Designing an antibody against a lipoyl-binding domain

How do you grip a surface crowded with glutamates? Their carboxylates are well solvated, and a binder that covers them has to make up for the water it displaces. This site, on a lipoyl-binding domain-containing protein from Bacillota, spreads such acids over strands and loops, among small nonpolar patches and stretches of exposed backbone.

Target sequence: MMVEVQVPMIGQSGMDVKIEVWLAEEGAHIEKGEPLYELSNEKLNQEIESPATGILVKILVPEGETVAVGDILAHIEE

The binder is an antibody Fv, numbered sequentially along each chain, with its residues labelled heavy or light.

Starting design: VH: QVQLKESGPGLVAPSQSLSITCTVSGFSLTDYNVHWVRQPPGKGLEWLGIIKVLDEIYYDSALMSRLSISKDNSKSQVFLKMNSLQSTDTAMYYCASRSVIKRPLEDYWGQGTLVTVSA VL: DVLMTQTPLSLPVSLGDQASISCRSSQILLKYGVETYPEWYLQKPGQSPKLLIYKNRKAHSGVPDRFSGSGSGTDFTLKISGVEAEDLGVYYCFQSSQSPYTFGGGTQLEIK

Computed backbone of the complex, before any changes:
Amino acid sequence: MMVEVQVPMIGQSGMDVKIEVWLAEEGAHIEKGEPLYELSNEKLNQEIESPATGILVKILVPEGETVAVGDILAHIEE
Amino acid sequence: QVQLKESGPGLVAPSQSLSITCTVSGFSLTDYNVHWVRQPPGKGLEWLGIIKVLDEIYYDSALMSRLSISKDNSKSQVFLKMNSLQSTDTAMYYCASRSVIKRPLEDYWGQGTLVTVSA
Amino acid sequence: DVLMTQTPLSLPVSLGDQASISCRSSQILLKYGVETYPEWYLQKPGQSPKLLIYKNRKAHSGVPDRFSGSGSGTDFTLKISGVEAEDLGVYYCFQSSQSPYTFGGGTQLEIK
Repeated sequence: MMVEVQVPMIGQSGMDVKIEVWLAEEGAHIEKGEPLYELSNEKLNQEIESPATGILVKILVPEGETVAVGDILAHIEE
Repeated sequence: QVQLKESGPGLVAPSQSLSITCTVSGFSLTDYNVHWVRQPPGKGLEWLGIIKVLDEIYYDSALMSRLSISKDNSKSQVFLKMNSLQSTDTAMYYCASRSVIKRPLEDYWGQGTLVTVSA
Repeated sequence: DVLMTQTPLSLPVSLGDQASISCRSSQILLKYGVETYPEWYLQKPGQSPKLLIYKNRKAHSGVPDRFSGSGSGTDFTLKISGVEAEDLGVYYCFQSSQSPYTFGGGTQLEIK
């Protein structure tokens, strides 16, 4: 079962955010609730937890890229 | 306790093959990428290749025709093979691991094994 | 291939001095199209290399605050404020953004 990691709504608006850092690379075993990456915008910098337990099989959006709420960032294979 | 230990042949004749085994303990090869690095006596570090947790393998471009890296996750072993040895392949050979999780980032090296290629 | 050129080859210092080691890449370091940075290692005599600075200029766990990395583009610097005897050895920069990965040629830090 493949889970799509999507950009969450952070703050009160759907403002674009930047991938500040990935805390794991492709192939990592990740637990649901484990910090997976960090997002930032003008007002905040926040760790985002993994939505699923499994293997991070693909990172679609690298560090430094600007993304919008709902964009798919990565795939986790359960 | 994390440990990497290289085990190689010591002395090898020219034109023969080199096989080195890196045995790891204290972590799983499903969680760490492993590099091979060598250092000729009195000289700098030379990257040889990497085997990643998802089994992607990359080699130094000048040496790739002579190199083979593989691993056995169940035995906690990573293997380096190099063919057609010459005296310029005399070096200390290291395996080094890097965690795929970056918090915390973990970086561990073996103590190295000296391989001497001599006629 | 990305070439990593270190200067100087040898850096004699007195204890307590600031040391500065340069690493220049032959091209901007890109990983997945995004600019990234080299790592820095110290190899003390008779020992295996040890990671000092990871790509985001963060000192690796247990590395003293006197070590710092800086730079962007193709020019990178490792600085050591207040050199101590335990800092002696050979420093290497390393890029792992583009295969084949490459080390710099090394800089030997030694007491004058």

All structures and outcomes here are computed predictions, not measurements. Each variant makes one edit to the best design so far and is compared with it, and an edit carries forward only where noted.

1. Consider heavy L54I, in CDR-H2, where leucine rests against target G27. Predicted affinity is neither raised nor lowered. Isoleucine only grazes target E26 and G27, and heavy K102 loses its salt bridge to target E63. This spot seems to tolerate a differently branched aliphatic side chain.

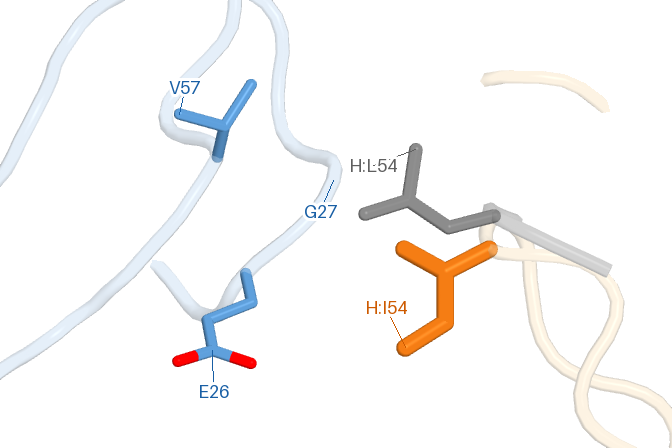
Heavy L54I near target E26 and G27, with the old side chain gray, the new one orange and target residues blue. These views use one predicted model apiece and draw its polar contacts as dashes; the description keeps to bonds found in a majority of the models.

2. Heavy I101K replaces a CDR-H3 isoleucine that touches target A28. The variant is predicted to be a greatly improved binder and becomes the best design so far. Lysine keeps that contact, hydrogen bonds to the backbone of target H29 and forms a salt bridge with target E34. Its carbon chain likely stands in for isoleucine while its amine reaches new polar partners.

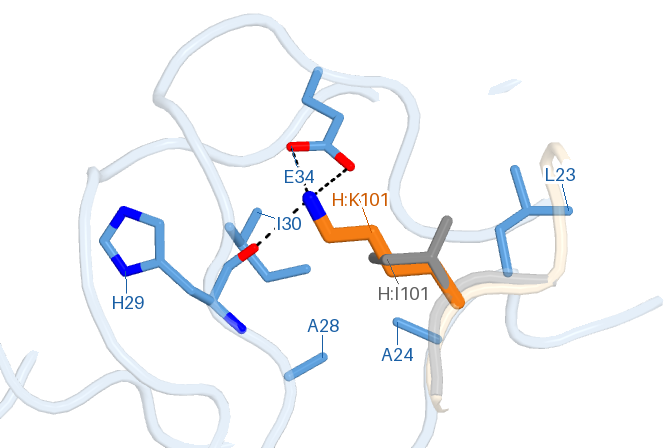
Heavy I101K with target A28, H29 and E34.

3. Heavy K101R swaps that lysine, with its links to target A28, H29 and E34, for arginine. The prediction flags a possible affinity loss. Arginine keeps the polar interactions but leaves A28, so its broader tip may fit less well despite the same charge.

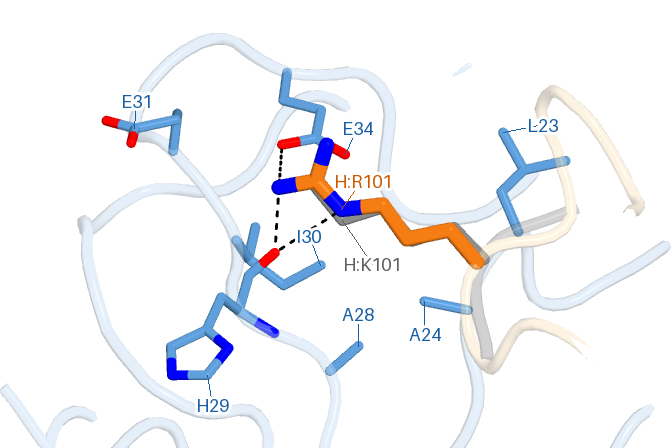
Heavy K101R beside target A28, H29 and E34.

4. Consider light Y32R, in CDR-L1, where tyrosine lies against target P62. Predicted affinity is raised, and the edit carries forward. Arginine still touches P62 and adds a salt bridge to target E26 and a hydrogen bond to the backbone of target I59. The gain probably comes from adding polar contacts without giving up the nonpolar one.

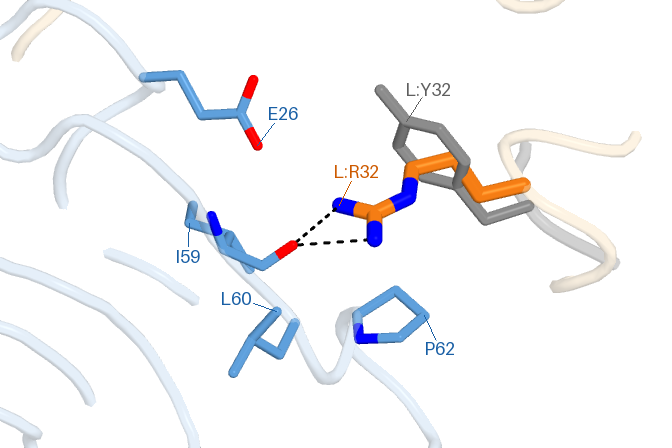
Light Y32R with target E26, I59, L60 and P62.

5. Heavy V100H alters a CDR-H3 valine that touches target A28 and makes a backbone-to-backbone hydrogen bond with target E25. The variant is modelled as a severely compromised binder. No reliable binding arrangement emerges, so there are no new contacts to read. The ring may be hard to accommodate where the two backbones meet.

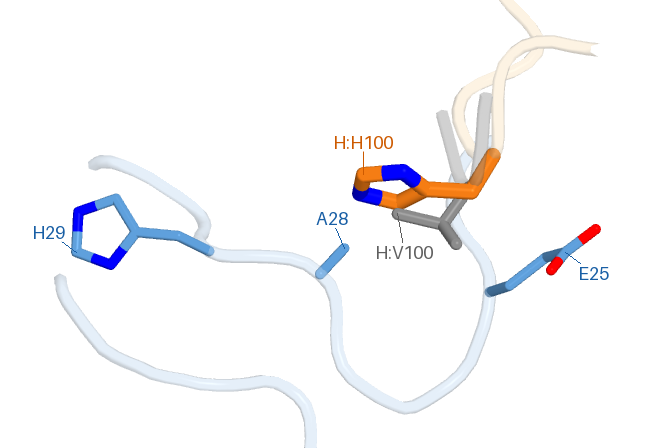
Heavy V100H near target E25, A28 and H29.

6. Heavy L54H changes the leucine now resting on target E26 and G27. The prediction flags a possible affinity loss. Histidine retains only G27, and heavy K101 slips off target A28. A flat, polar ring may suit this loop less well than an aliphatic group.

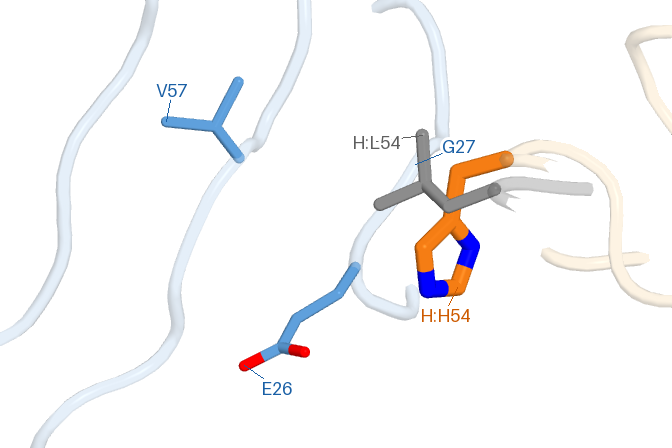
Heavy L54H beside target E26 and G27.

7. Consider heavy K101W, replacing the lysine that engages target A28, H29 and E34. Predicted affinity is sharply lowered, and the complex has no dependable geometry. Tryptophan cannot form the salt bridge, and its bulk probably compounds the problem.

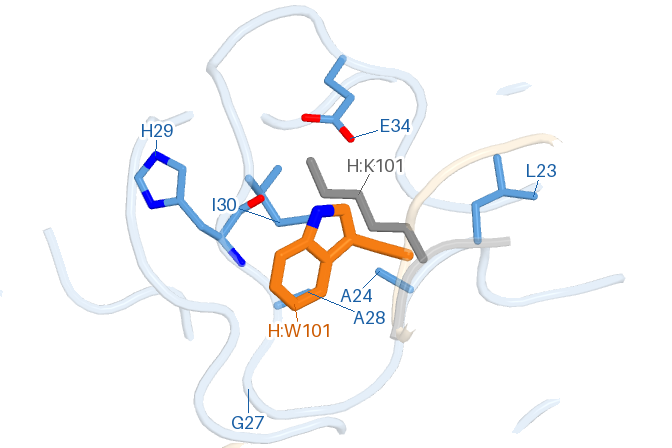
Heavy K101W laid onto the earlier design's pose, near target A28, H29 and E34.

8. Heavy V100M returns to the valine bonded to target E25 and touching A28. The variant is predicted to be a much weaker binder. Methionine preserves the backbone bond and touches target E25, G27 and A28, while heavy K102 gains target V21. However, heavy L54 leaves target E26 and heavy K101 leaves A28, hinting that the longer side chain displaces its neighbours.

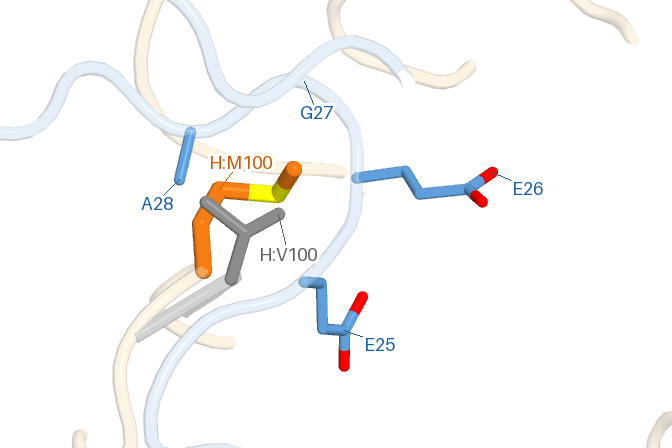
Heavy V100M with target E25, G27 and A28.

9. Heavy R103Y replaces a CDR-H3 arginine that lies along target L23 and forms salt bridges with target E38 and E47. The prediction flags a possible large affinity loss. Tyrosine hardly reaches L23 and cannot pair with the acids, so it apparently fills neither of arginine's roles.

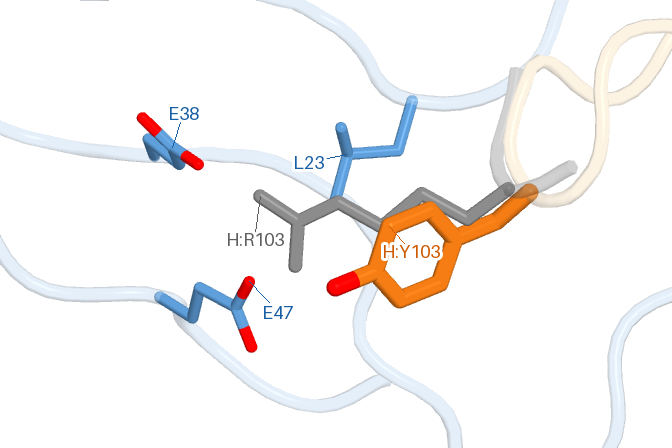
Heavy R103Y near target L23, E38 and E47.

10. Consider heavy N33R, in CDR-H1, where asparagine hydrogen bonds to target E25. Predicted affinity falls steeply. Arginine lies against E25 and forms a salt bridge with it, so the contacts do not explain the drop. It may simply be too long for a space that suits asparagine.

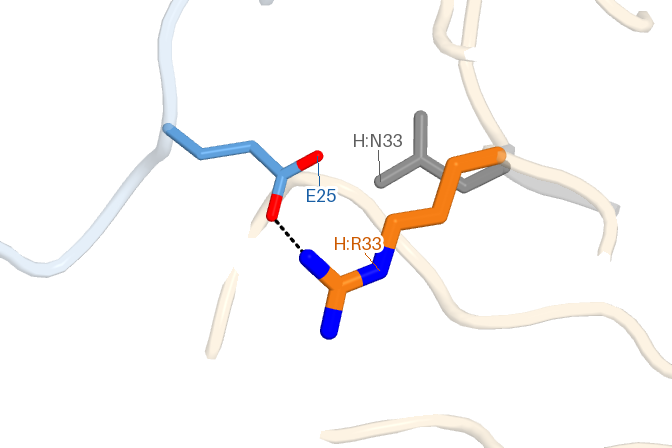
Heavy N33R with target E25.

11. Heavy L54V shortens the leucine on target E26 and G27. The variant is modelled as about equivalent to the best design so far, which keeps its leucine. Like isoleucine, valine just brushes those residues, suggesting that close packing here contributes little.

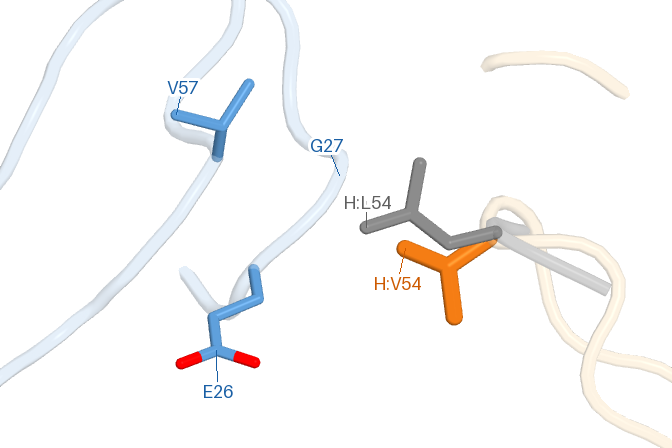
Heavy L54V near target E26 and G27.

12. Heavy P104S changes a CDR-H3 proline with no consistent target contact. The prediction flags a possible large affinity loss. Serine makes no steady contact either, but heavy K102 loses a hydrogen bond to the backbone of target W22, and heavy R103 loses target L23 and E38. Proline restricts backbone rotation and likely holds these neighbours in position.

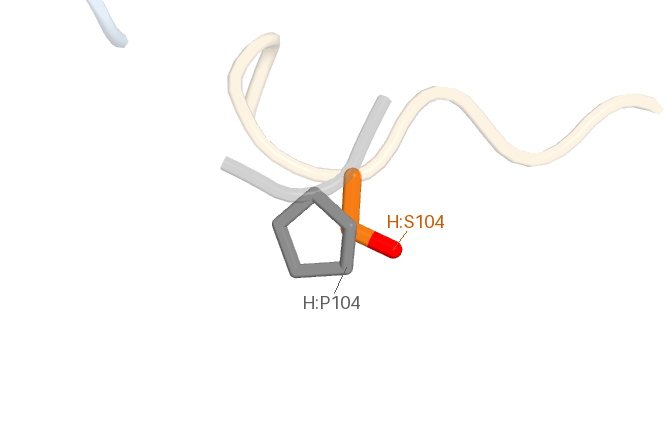
Heavy P104S, with no target residue close enough to be drawn.

13. Consider heavy R103E, reversing the charge of the arginine that meets target L23, E38 and E47. Predicted affinity is lowered. Glutamate keeps the L23 contact but puts negative charge near those acids, and heavy K101 leaves target A28. Repulsion is a likely cost, yet the drop is smaller than with tyrosine, perhaps because the L23 contact survives.

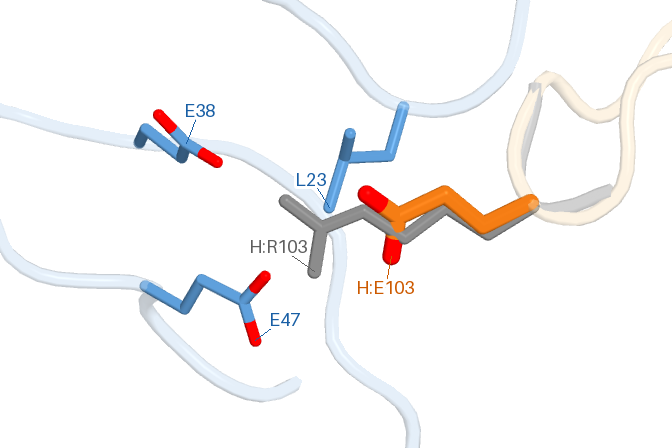
Heavy R103E beside target L23, E38 and E47.

14. Heavy V100N puts a polar amide in place of the valine at target E25 and A28. The variant is predicted to be a badly compromised binder. The backbone bond and A28 contact persist, heavy K101 and K102 gain target A24 and V21 respectively, and heavy L54 leaves target E26. These shifts hardly explain the drop. Since asparagine is small, valine's branched, nonpolar shape probably matters beyond size alone.

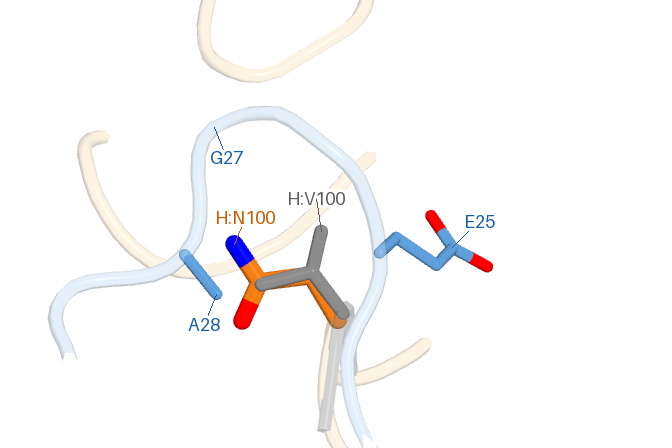
Heavy V100N with target E25, G27 and A28.

15. Heavy K101R comes up again, now alongside light R32, replacing the lysine at target A28, H29 and E34. The prediction flags a possible affinity loss. As before, arginine holds H29 and E34 but not A28, consistent with a subtle difference in fit.

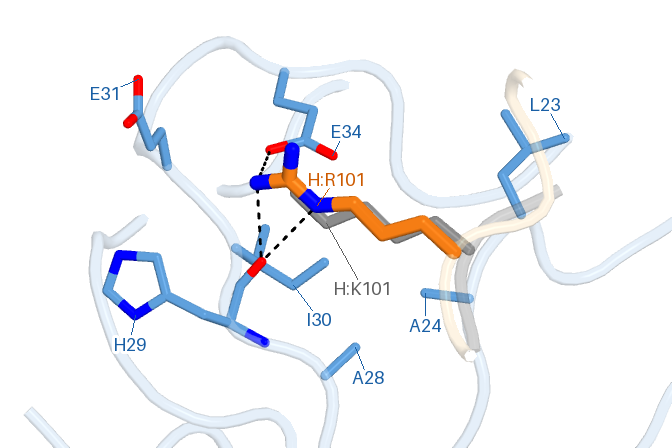
Heavy K101R near target A28, H29 and E34.

16. Consider heavy K102G, in CDR-H3. This lysine lies against target L23, hydrogen bonds to the backbone at target W22 and L23, and forms a salt bridge with target E63. Predicted affinity is greatly lowered. Glycine keeps only the backbone bond to L23. Heavy K101 gains target A24, but heavy L54 leaves target E26 and light R32 leaves target P62. The missing side chain and a looser loop probably both contribute.

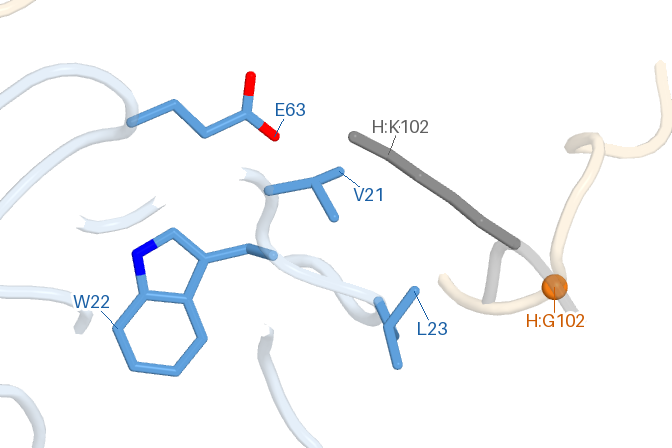
Heavy K102G with target W22, L23 and E63.

17. Light V34H replaces a CDR-L1 valine touching target P62 and E65. The variant is predicted to be an improved binder and is kept. Histidine lies along target E63, G64 and E65 and hydrogen bonds to E65. This seems to outweigh losing heavy K101's contact with target A28 and a salt bridge from light K55 to target E63.

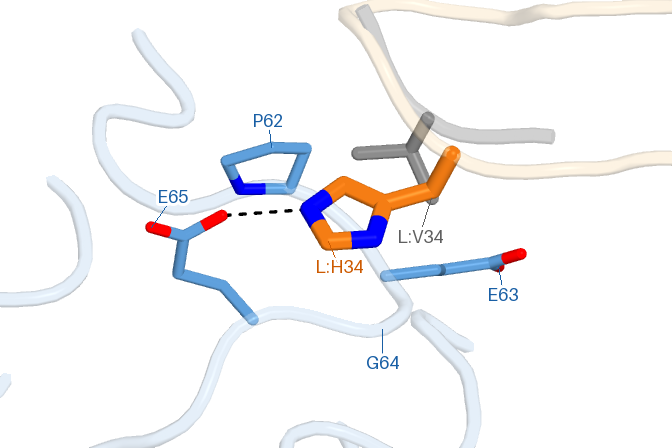
Light V34H with target P62, E63, G64 and E65.

The best design overall combines heavy I101K, light Y32R and light V34H. It is predicted to bind far better than the start, with a confidently modelled interface.

Final design: VH: QVQLKESGPGLVAPSQSLSITCTVSGFSLTDYNVHWVRQPPGKGLEWLGIIKVLDEIYYDSALMSRLSISKDNSKSQVFLKMNSLQSTDTAMYYCASRSVKKRPLEDYWGQGTLVTVSA VL: DVLMTQTPLSLPVSLGDQASISCRSSQILLKRGHETYPEWYLQKPGQSPKLLIYKNRKAHSGVPDRFSGSGSGTDFTLKISGVEAEDLGVYYCFQSSQSPYTFGGGTQLEIK

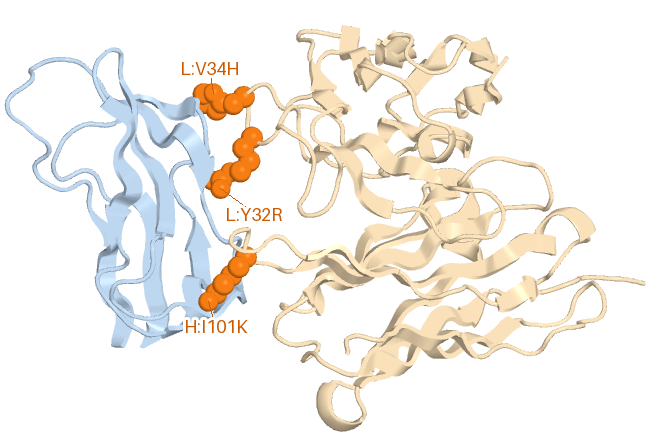
The final complex, with the target pale blue, the binder pale orange and side chains that differ from the start as orange spheres.

What does this target want? The predictions favor an interface built on CDR-H3. Heavy V100 and K102 pair with the target backbone at E25 and L23, with compact, branched valine preferred at heavy 100. Long, positive side chains follow: heavy K101 for target E34, heavy K102 for target E63, and heavy R103 for target E38 and E47. Heavy P104 appears to brace the loop.

Around that core, the predictions favor a short hydrogen-bonding residue at heavy 33 for target E25, and leucine, isoleucine or valine at heavy 54. Light 34 favors histidine beside target E65, and light 32 favors arginine, which in the final model touches target P62 and bonds to the backbone at I59 and L60, without the earlier E26 salt bridge.

They disfavor rings at heavy 54, 100, 101 and 103, an acid at heavy 103, and added flexibility at heavy 102 or 104. Nor is positive charge enough, as arginine at heavy 33 and 101 shows: the side chain carrying it also has to fit.